# A Nanobody Against a Bacillota Nucleotidyltransferase Domain

The target is the polymerase beta nucleotidyltransferase domain-containing protein from Bacillota.

Target sequence: MVGMEVQFDPVRARETWRRRAARKAEEEQGLREAALARARIIAARLKKDYGVKRVYLYGSLAWGRFDEHSDIDLFAVGFPRSANYWAALAAMEHLAVPFPLQIILAETAHPSLRQRVEREGVPL

Starting nanobody (VHH), numbered sequentially along the chain shown: QVQLQESGGGLVQAGGSLRLSCAASGRTSSIYGMGWFRQAPGKEREFVAAIRWSDGSTKYVDSVKGRFTISRDNSKNTVYLEMNSLKPEDTAVYYCGALVPLITGYGTIIDRLYWGQGTQVTVSS

Predicted starting complex, target first:
């Protein structure tokens, strides 16, 4: 029951908020860089080991804010019928850890989505 | 959500046989394929076999062709892996996997793998 008063100081409150925002932005930049590095490795492996023709990045990693709730979103063009899709999915999910991975296959996507990703996606 | 329960692992001598089972529960109506992977200590998880729901087609890794058979019980959402002529190199934890389509935002569909907890298979020489 000590009579300690907590005085509101708007200058210190603003400085505290700015420090939190700076740390958050730094953390998100680190997450983004880690996710992009993994996305590049995954795209290379899909092309080399599974015969995929092109890979695009889309979603928050391509155009938005990437944070701890974000996924790596990839669009794969030209996944051959002869390739082992099961093996590819399992291997790419492993390479993406700790990030969740979502891969859309152009061959099963609606044509309007494919056109949009080829226009607006980031080629890897 | 899909939950997968493997069973049937154990210790067997080289040349022996085992039958693994994997039962799916939860939102199983959307499963369109199930399969088996394996992981030996210090190695990557390796594809073993898969079966597609729509047409029953199967796929195997080359090292198990002719020795392993994947099959499905249509009435139970259960898959089996019959393993014959087992070799010490088949020693691993065997994981059941199920492919489920997920609708992401904006009408896109991706495939997600759900995993069981694994069952140990040990083949002694």
């Amino acid at each position: 029951m000590v009579g300690m008063e907590v005085q509101f100081d708007p200058v210190r409150a603003r400085e505290t908020w700015r420090r939190r925002a700076a740390r958050k932005a730094e953390e998100e930049q680190g997450l983004r860089e880690a996710a992009l590095a993994r996305a590049r490795i995954i795209a290379a492996r899909l092309k080399k080991d599974y015969g995929v023709k092109r890979v695009y990045l889309y979603g928050s990693l391509a155009w938005g804010r990437f944070d701890e709730h974000s996924d790596i979103d990839l669009f794969a063009v030209g996944f051959p019928r002869s390739a082992n899709y099961w093996a590819a999915l399992a291997a790419m999910e492993h390479l993406a850890v700790p990030f969740p991975l979502q891969i859309i296959l152009a061959e099963t996507a609606h044509p309007s989505l494919r056109q949009r990703v080829e226009r607006e996606g980031v080629p890897l | 959500q899909v939950q997968l329960q493997e069973s049937g692992g154990g210790l067997v001598q080289a040349g022996g046989s085992l039958r693994l089972s994997c039962a799916a529960s939860g939102r199983t109506s959307s499963i369109y394929g199930m399969g088996w992977f394996r992981q030996a200590p210090g190695k990557e998880r390796e594809f073993v076999a898969a079966i597609r729901w729509s047409d029953g087609s199967t796929k195997y890794v080359d090292s198990v062709k002719g020795r392993f058979t994947i099959s499905r019980d249509n009435s139970k959402n259960t898959v089996y892996l019959e393993m014959n002529s087992l070799k010490p190199e088949d020693t691993a934890v065997y994981y059941c996997g199920a492919l489920v389509p997920l609708i992401t935002g904006y009408g896109t569909i991706i495939d997600r793998l759900y995993w069981g907890q694994g069952t140990q298979v040990t083949v002694s020489s």

Every structure and every statement about binding here comes from computational prediction; nothing was measured.

## Gly35 to Asn with Thr108 to Val

Binding was evaluated for Gly35 to Asn together with Thr108 to Val, a pair predicted to hurt binding by a wide margin. The starting design stayed the running best. Gly35, in CDR1, had made only marginal contact with the target's Trp86. Thr108, in CDR3, had rested on the target's Ile104 and Leu113. The candidate could not be placed on the target with confidence, so its new contacts are unknown. One possible reason is that Val gave up Thr's hydroxyl beside a partly polar surface, but the added bulk of Asn35 may equally have been to blame.

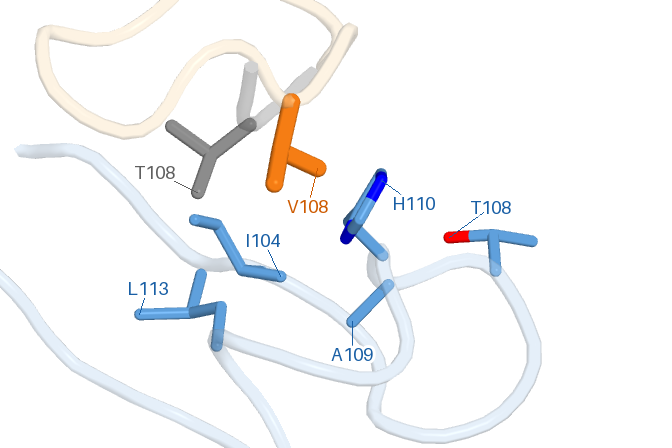
Thr108 to Val near target residues Ile104, Ala109, His110 and Leu113, with the old side chain in gray, the new one in orange and the target in blue. Throughout, dashed lines are the polar contacts of just the one model drawn; the text goes by what most predictions agree on, which may be fewer bonds.

## Thr108 to Ser

Thr108 to Ser on the target: probable improvement, and a large one by prediction. This candidate became the running best. At this CDR3 position, Thr had touched the target's Ile104 and Leu113. Ser kept Ile104, let go of Leu113, and gained a hydrogen bond from its side chain to the backbone of the target's His110. Nearby, the binder's Tyr106 also came to rest on Gly59 of the target. Ser keeps the hydroxyl but is smaller than Thr, which probably let it settle into this polar contact. As the only swap made, it can take the credit for the predicted gain.

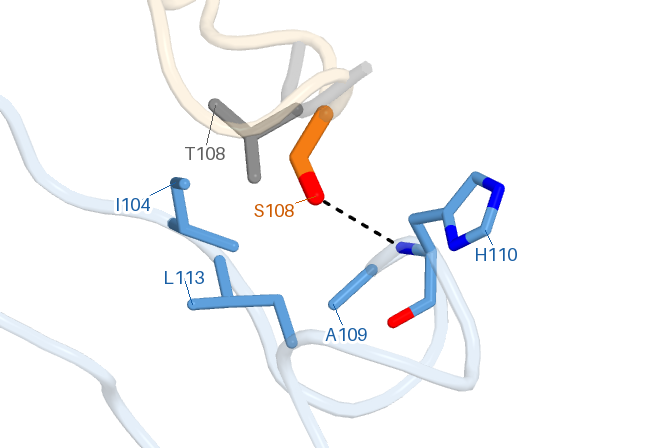
Thr108 to Ser beside target residues Ile104, Ala109, His110 and Leu113.

## Gly33 to Arg with Gly35 to Tyr

Entry note: the variant of this binder with Gly33 to Arg and Gly35 to Tyr is predicted to bind the target far less tightly than the running best. It was set aside. Both glycines sit in CDR1, and each had only brushed the target's Trp86. With the two large side chains in place, no dependable pose emerged, so there are no new contacts to interpret. Glycine has no side chain beyond a hydrogen, and a likely reason is that there was little room here for anything much larger. The swaps were made together, so their separate effects remain unknown.

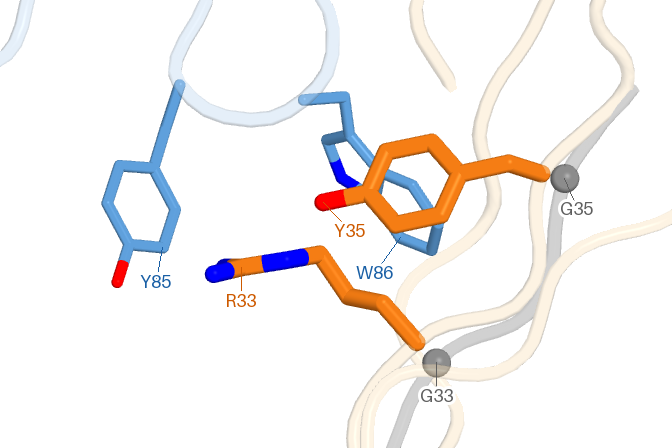
Gly33 to Arg and Gly35 to Tyr, laid onto the earlier design's pose, near target residues Tyr85 and Trp86.

## Thr104 to Asn with Ile109 to Thr and Ile110 to Thr

Binding was evaluated for Thr104 to Asn, Ile109 to Thr and Ile110 to Thr, which together were predicted to help binding. The trio was carried forward as the new running best. All three positions lie in CDR3. Thr104 had only grazed the target's Gln102 and Ile104, whereas Asn104 formed a hydrogen bond to Tyr58. Position 109 stayed at the fringe of Ile104 before and after. Ile110 had lain against Gln102 and Ile104; Thr110 kept Gln102 and added a side-chain hydrogen bond to the backbone of Ile103. The new polar contacts probably outweighed the lost greasy one, though no single swap can be credited.

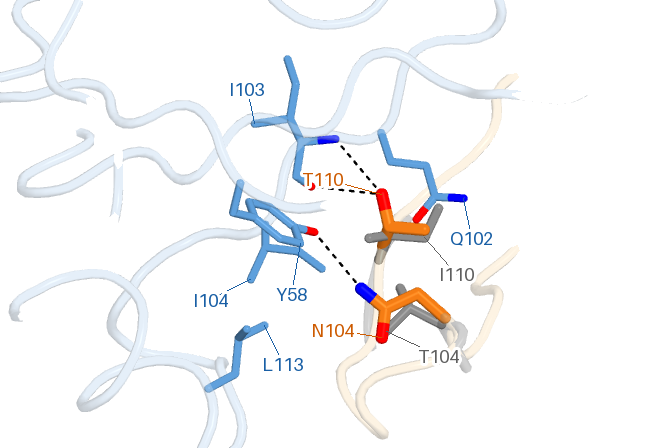
Thr104 to Asn and Ile110 to Thr near target residues Tyr58, Gln102, Ile103, Ile104 and Leu113.

## Asn104 to Gln with Thr109 to Phe

Asn104 to Gln with Thr109 to Phe on the target: probable impairment, and a large one by prediction. The running best was unchanged. Gln104 exchanged the hydrogen bond to the target's Tyr58 for one to Gln102, and also lay against Ile104. Phe109, for all its size, still only skimmed Ile104. Elsewhere, the binder's Tyr106 lost Tyr58 and Gly59, and its Glu44 lost a salt bridge with the target's Arg45. The bulkier side chains may have disturbed this part of CDR3, but the pair does not reveal which swap did the harm.

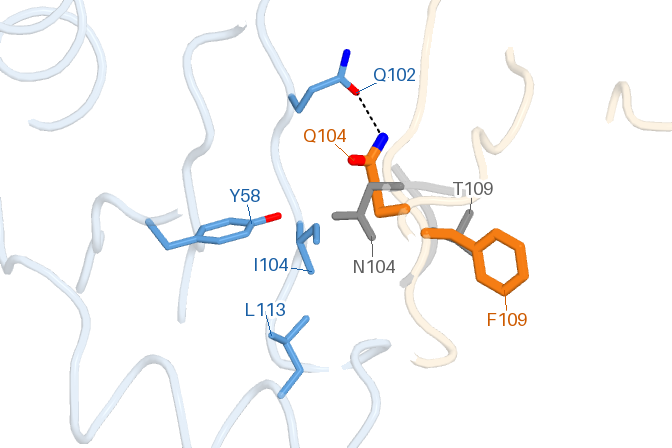
Asn104 to Gln and Thr109 to Phe near target residues Tyr58, Gln102, Ile104 and Leu113.

## Lys59 to His with Gly107 to Arg

Entry note: the variant of this binder with Lys59 to His and Gly107 to Arg is predicted to bind the target about as tightly as the running best. It was not adopted. Lys59, in CDR2, had brushed the target's Ala83 and Asn84, and His59 kept only a light touch on Asn84. Gly107, in CDR3, had been at the margin of the target's His110, which Arg107 then covered more fully. The larger contact brought no predicted net gain, perhaps because a charged Arg finds no opposite charge in His110.

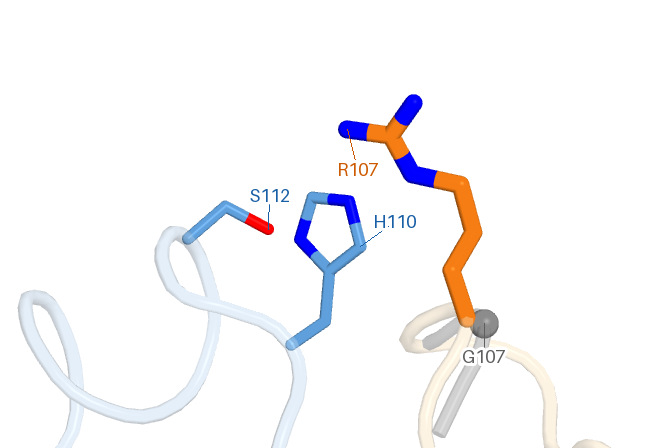
Gly107 to Arg near target residues His110 and Ser112.

## Asn104 to His with Thr110 to Ser

Binding was evaluated for Asn104 to His with Thr110 to Ser, which by prediction neither helped nor hurt binding. The running best stayed in place. His104 lost the hydrogen bond to the target's Tyr58 and lay instead against Gln102 and Ile104. Ser110 kept its contact with Gln102 and now hydrogen-bonded to that residue rather than to the backbone of Ile103. The binder's Tyr106 again lost Tyr58 and Gly59, as it had with Gln104 and Phe109, but this time without a large predicted penalty. Losing those contacts therefore does not by itself account for the earlier failure. Here, gains and losses may simply have balanced.

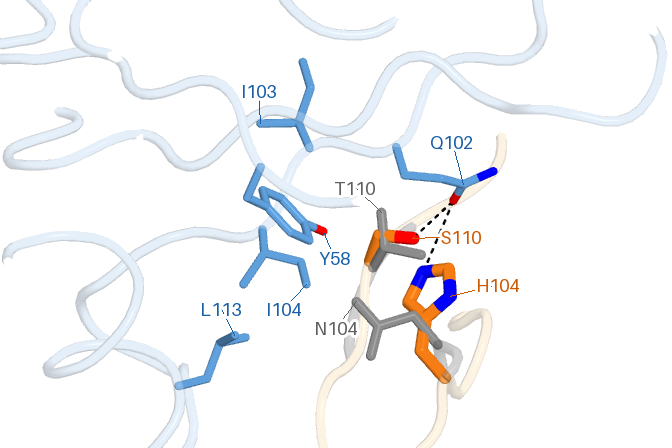
Asn104 to His and Thr110 to Ser near target residues Tyr58, Gln102, Ile103, Ile104 and Leu113.

## Tyr32 to Lys with Thr110 to Ser

Tyr32 to Lys with Thr110 to Ser on the target: probable improvement by prediction. This candidate became the running best. Position 32, in CDR1, had no lasting contact with the target under either residue. Ser110 replaced Thr's hydrogen bond to the backbone of Ile103 with one to Gln102, and rested on both Gln102 and Ile104. The binder's Arg112 gained a salt bridge with the target's Asp71, while Glu44 lost its own with Arg45. Small, polar Ser plausibly suits the space beside Gln102, but the contacts do not settle which swap produced the gain.

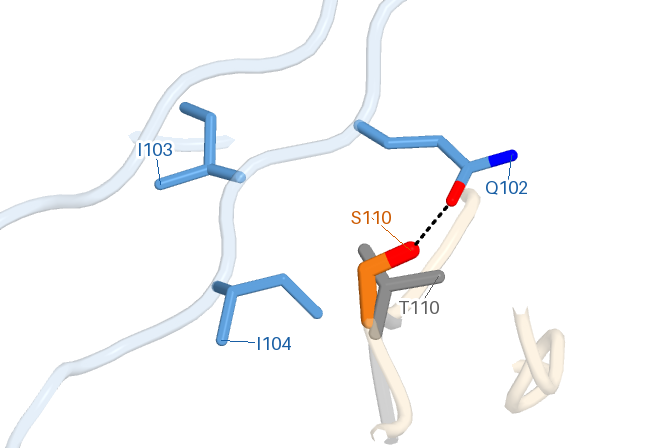
Thr110 to Ser near target residues Gln102, Ile103 and Ile104.

## Ile51 to Lys with Asp111 to Ser and Leu113 to Lys

Entry note: the variant of this binder with Ile51 to Lys, Asp111 to Ser and Leu113 to Lys is predicted to bind the target far less tightly than the running best. It was dropped. Ile51, in CDR2, had grazed the target's Trp86. In CDR3, Asp111 had both touched and hydrogen-bonded to Tyr85, and Leu113 had nestled against Trp86, Leu89 and Ala90 while its backbone bonded to Glu93. No reliable pose was found for the candidate. Charged Lys is probably a poor stand-in for Leu against such a greasy surface, though three simultaneous swaps leave the blame shared.

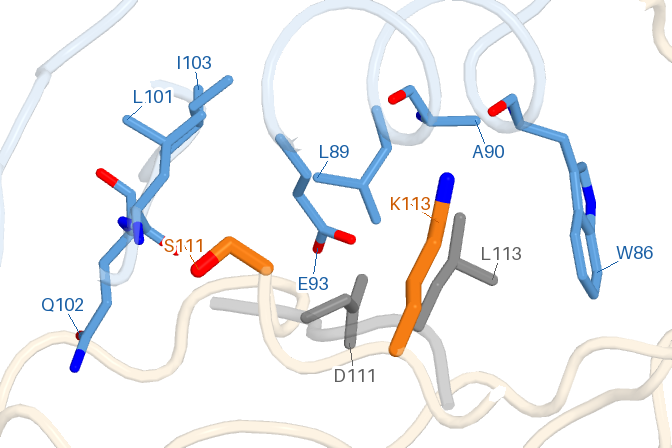
Asp111 to Ser and Leu113 to Lys, laid onto the earlier design's pose, near target residues including Trp86, Leu89, Ala90 and Glu93.

## Thr109 to Ser with Leu113 to Asn

Binding was evaluated for Thr109 to Ser with Leu113 to Asn, a pair predicted to hurt binding badly. The running best was retained. Ser109 still only skimmed the target's Ile104. Asn113 gained hydrogen bonds to Trp86 and Glu93 and kept the backbone bond to Glu93, but gave up Leu's contact with Trp86, Leu89 and Ala90. The binder's Phe47 also came away from Trp86, even as Phe37 reached Ala87 and Glu44 paired with Arg45. The extra hydrogen bonds probably did not repay the lost hydrophobic contact, although the swap at 109 was not tested apart.

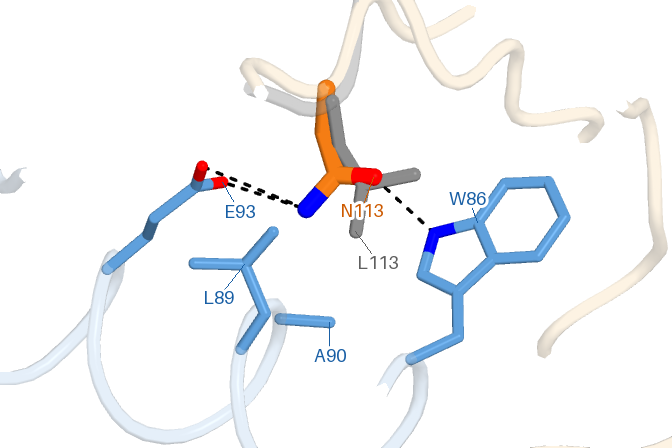
Leu113 to Asn near target residues Trp86, Leu89, Ala90 and Glu93.

## Ser29 to Asp

Ser29 to Asp on the target: probable wash by prediction. The running best did not change. Position 29 lies in CDR1, and neither Ser nor Asp had any stable contact with the target. A new negative charge can sometimes act at a distance, but here it made no predicted difference, as might be expected of a side chain away from the interface.

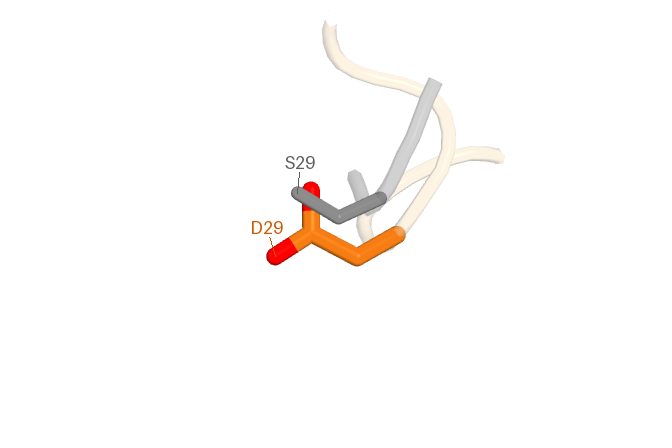
Ser29 to Asp, with no target residue close enough to be drawn.

## Ile51 to Val with Arg112 to Asn

Entry note: the variant of this binder with Ile51 to Val and Arg112 to Asn is predicted to bind the target about as tightly as the running best. It was not carried forward. Val51, slightly smaller than Ile, still just touched the target's Trp86. In CDR3, Arg112 gave up its salt bridge with Asp71, and Asn112 made only passing contact with Leu101 and Gln102. The salt bridge may therefore have contributed little overall, unless Val51 made up for its loss.

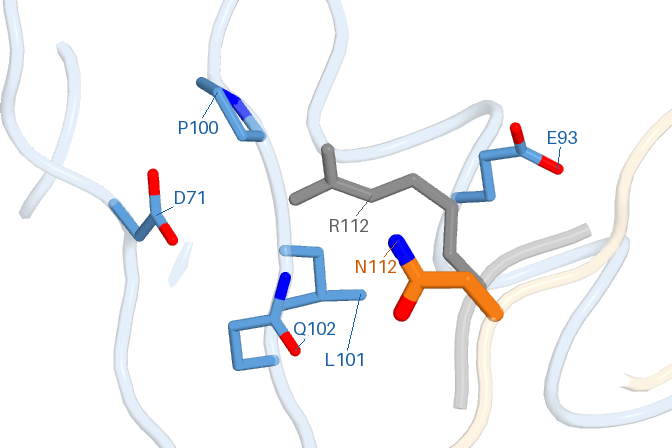
Arg112 to Asn near target residues Asp71, Glu93, Pro100, Leu101 and Gln102.

## Ser30 to Gly with Arg52 to Glu and Gly105 to Tyr

Binding was evaluated for Ser30 to Gly, Arg52 to Glu and Gly105 to Tyr, which by prediction neither helped nor hurt binding. The running best held. Positions 30, in CDR1, and 105, in CDR3, lacked steady target contact before and after. In CDR2, Arg52 had also been free of the target, whereas Glu52 hydrogen-bonded to Trp86. The binder's Glu44 regained its salt bridge with Arg45. These added polar contacts brought no predicted net benefit, and the contacts do not show why.

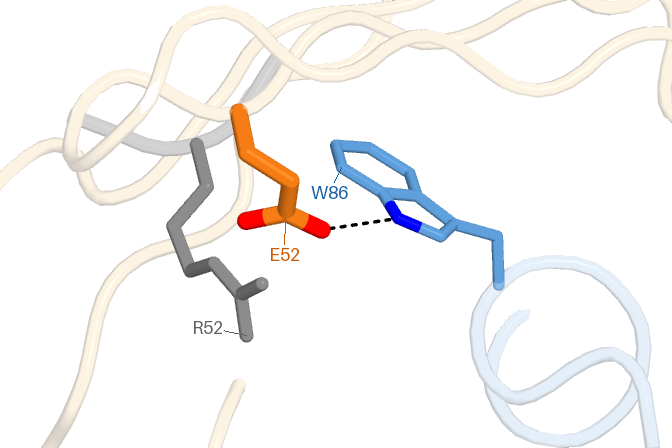
Arg52 to Glu near the target's Trp86.

## Gly97 to Tyr with Tyr106 to Phe and Gly107 to Ala

Gly97 to Tyr with Tyr106 to Phe and Gly107 to Ala on the target: probable impairment, and a large one by prediction. The running best stood. All three positions are in CDR3. Tyr97 lay against the target's Trp86, where Gly had barely reached. Phe106 kept Tyr's contacts with Tyr58, Gly59, Trp63 and Leu113 of the target, and Ala107 rested on His110. Meanwhile, the binder's Phe37 and Leu113 lost Trp86, and Leu113 lost its backbone bond to Glu93, although Trp115 gained a bond to that residue. The bulk of Tyr97 may have crowded out these neighbours, but the trio was never separated.

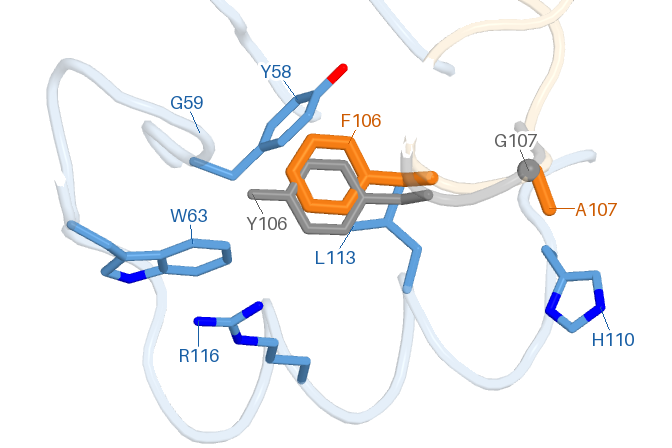
Tyr106 to Phe and Gly107 to Ala near target residues Tyr58, Gly59, Trp63, His110, Leu113 and Arg116.

## Ile51 to Val with Arg112 to Lys

Entry note: the variant of this binder with Ile51 to Val and Arg112 to Lys is predicted to bind the target about as tightly as the running best. It was not adopted. Val51 again stayed at the edge of the target's Trp86. Lys112 kept the positive charge but not the salt bridge with Asp71, and only brushed Glu93. Together with the Asn112 result, this suggests that position 112 tolerates different polar side chains, at least alongside Val51.

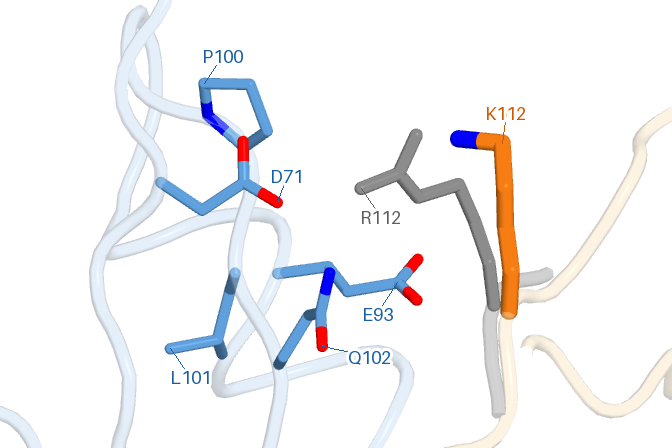
Arg112 to Lys near target residues Asp71, Glu93, Pro100, Leu101 and Gln102.

## Ser29 to Asp with Arg52 to Met

Binding was evaluated for Ser29 to Asp with Arg52 to Met, which together were predicted to help binding. The pair was carried forward as the new running best. Asp29 still had no steady contact with the target. Met52 settled against Trp86, which Arg52 had not stably engaged, while Ser110 lost its contact with Ile104. Since Ser29 to Asp alone had made no predicted difference, the gain points to Met52. Its uncharged, greasy side chain probably suits the broad aromatic face of Trp.

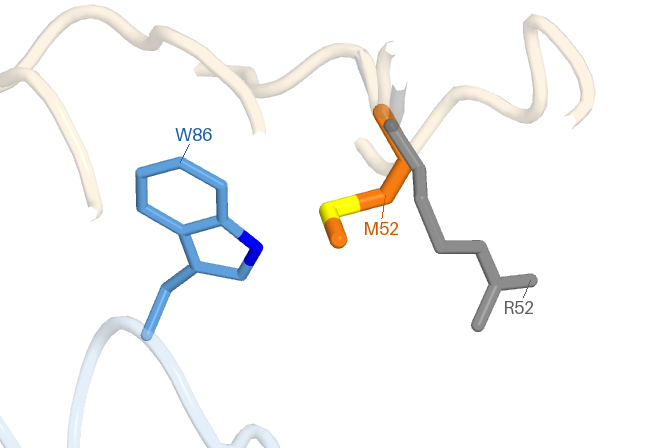
Arg52 to Met near the target's Trp86.

## Met52 to Glu with Ser110 to Pro

Met52 to Glu with Ser110 to Pro on the target: probable wash by prediction. The running best was kept. Glu52 stayed against Trp86 and added a hydrogen bond to it. Pro110 lost Ser's hydrogen bond to Gln102 but lay against both Gln102 and Ile104, and the binder's Leu102 also reached Gln102. The gains and losses may have offset one another, but the pair cannot show what either swap would do alone.

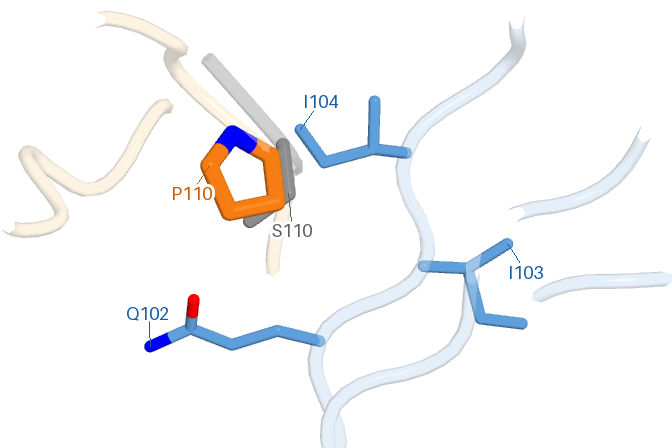
Ser110 to Pro near target residues Gln102, Ile103 and Ile104.

## The Final Design

The overall best was the candidate carrying Asp29 and Met52, built on the earlier adopted swaps. It is predicted to bind far more tightly than the starting design.

Final sequence: QVQLQESGGGLVQAGGSLRLSCAASGRTDSIKGMGWFRQAPGKEREFVAAIMWSDGSTKYVDSVKGRFTISRDNSKNTVYLEMNSLKPEDTAVYYCGALVPLINGYGSTSDRLYWGQGTQVTVSS

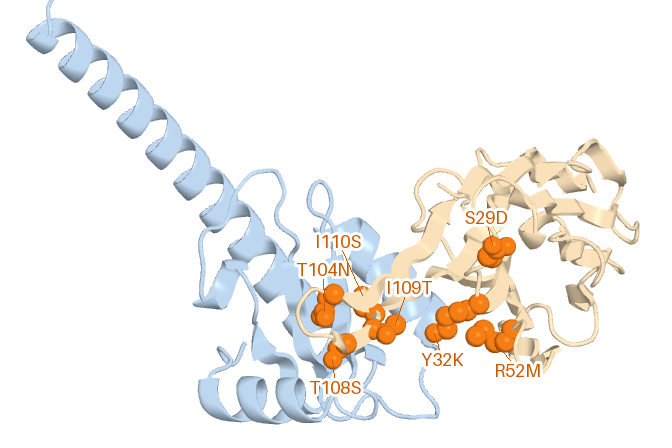
The whole final complex, with the target in pale blue, the binder in pale orange and the side chains that differ from the start as orange spheres.

## What This Target Wants from a Binder

The predictions favor a greasy center with polar contacts around it. At the center is the target's Trp86, with Leu89 and Ala90 beside it. Leu113 of the binder covers all three, and both candidates that put a polar or charged residue there fared far worse, though each carried other swaps. Met52 adds to this patch; Glu52 was tolerated in mixed candidates. Phe37, Phe47, Ala50, Leu99 and Trp115 also serve this region but were never varied.

Around Ile104 and His110, the predictions favor small side chains that can hydrogen-bond. Ser108 has the clearest support, having been tested alone. Ser110 suits Gln102, though Pro was tolerated alongside Glu52. Asn104 reaches Tyr58; His was tolerated there in a pair, while Gln came with a large loss alongside Phe109. Asp111 bonds to Tyr85, and Tyr106 offers an aromatic surface to Tyr58, Gly59 and Trp63, but neither was tested alone.

The predictions advise against bulk at Gly33, Gly35 and Gly97, with the caution that every such swap had company. Position 112 appears forgiving, and position 29 lies outside the contacts. More contacts did not reliably mean better predicted binding: what seemed to matter was keeping the greasy center intact while placing small polar groups at its edge.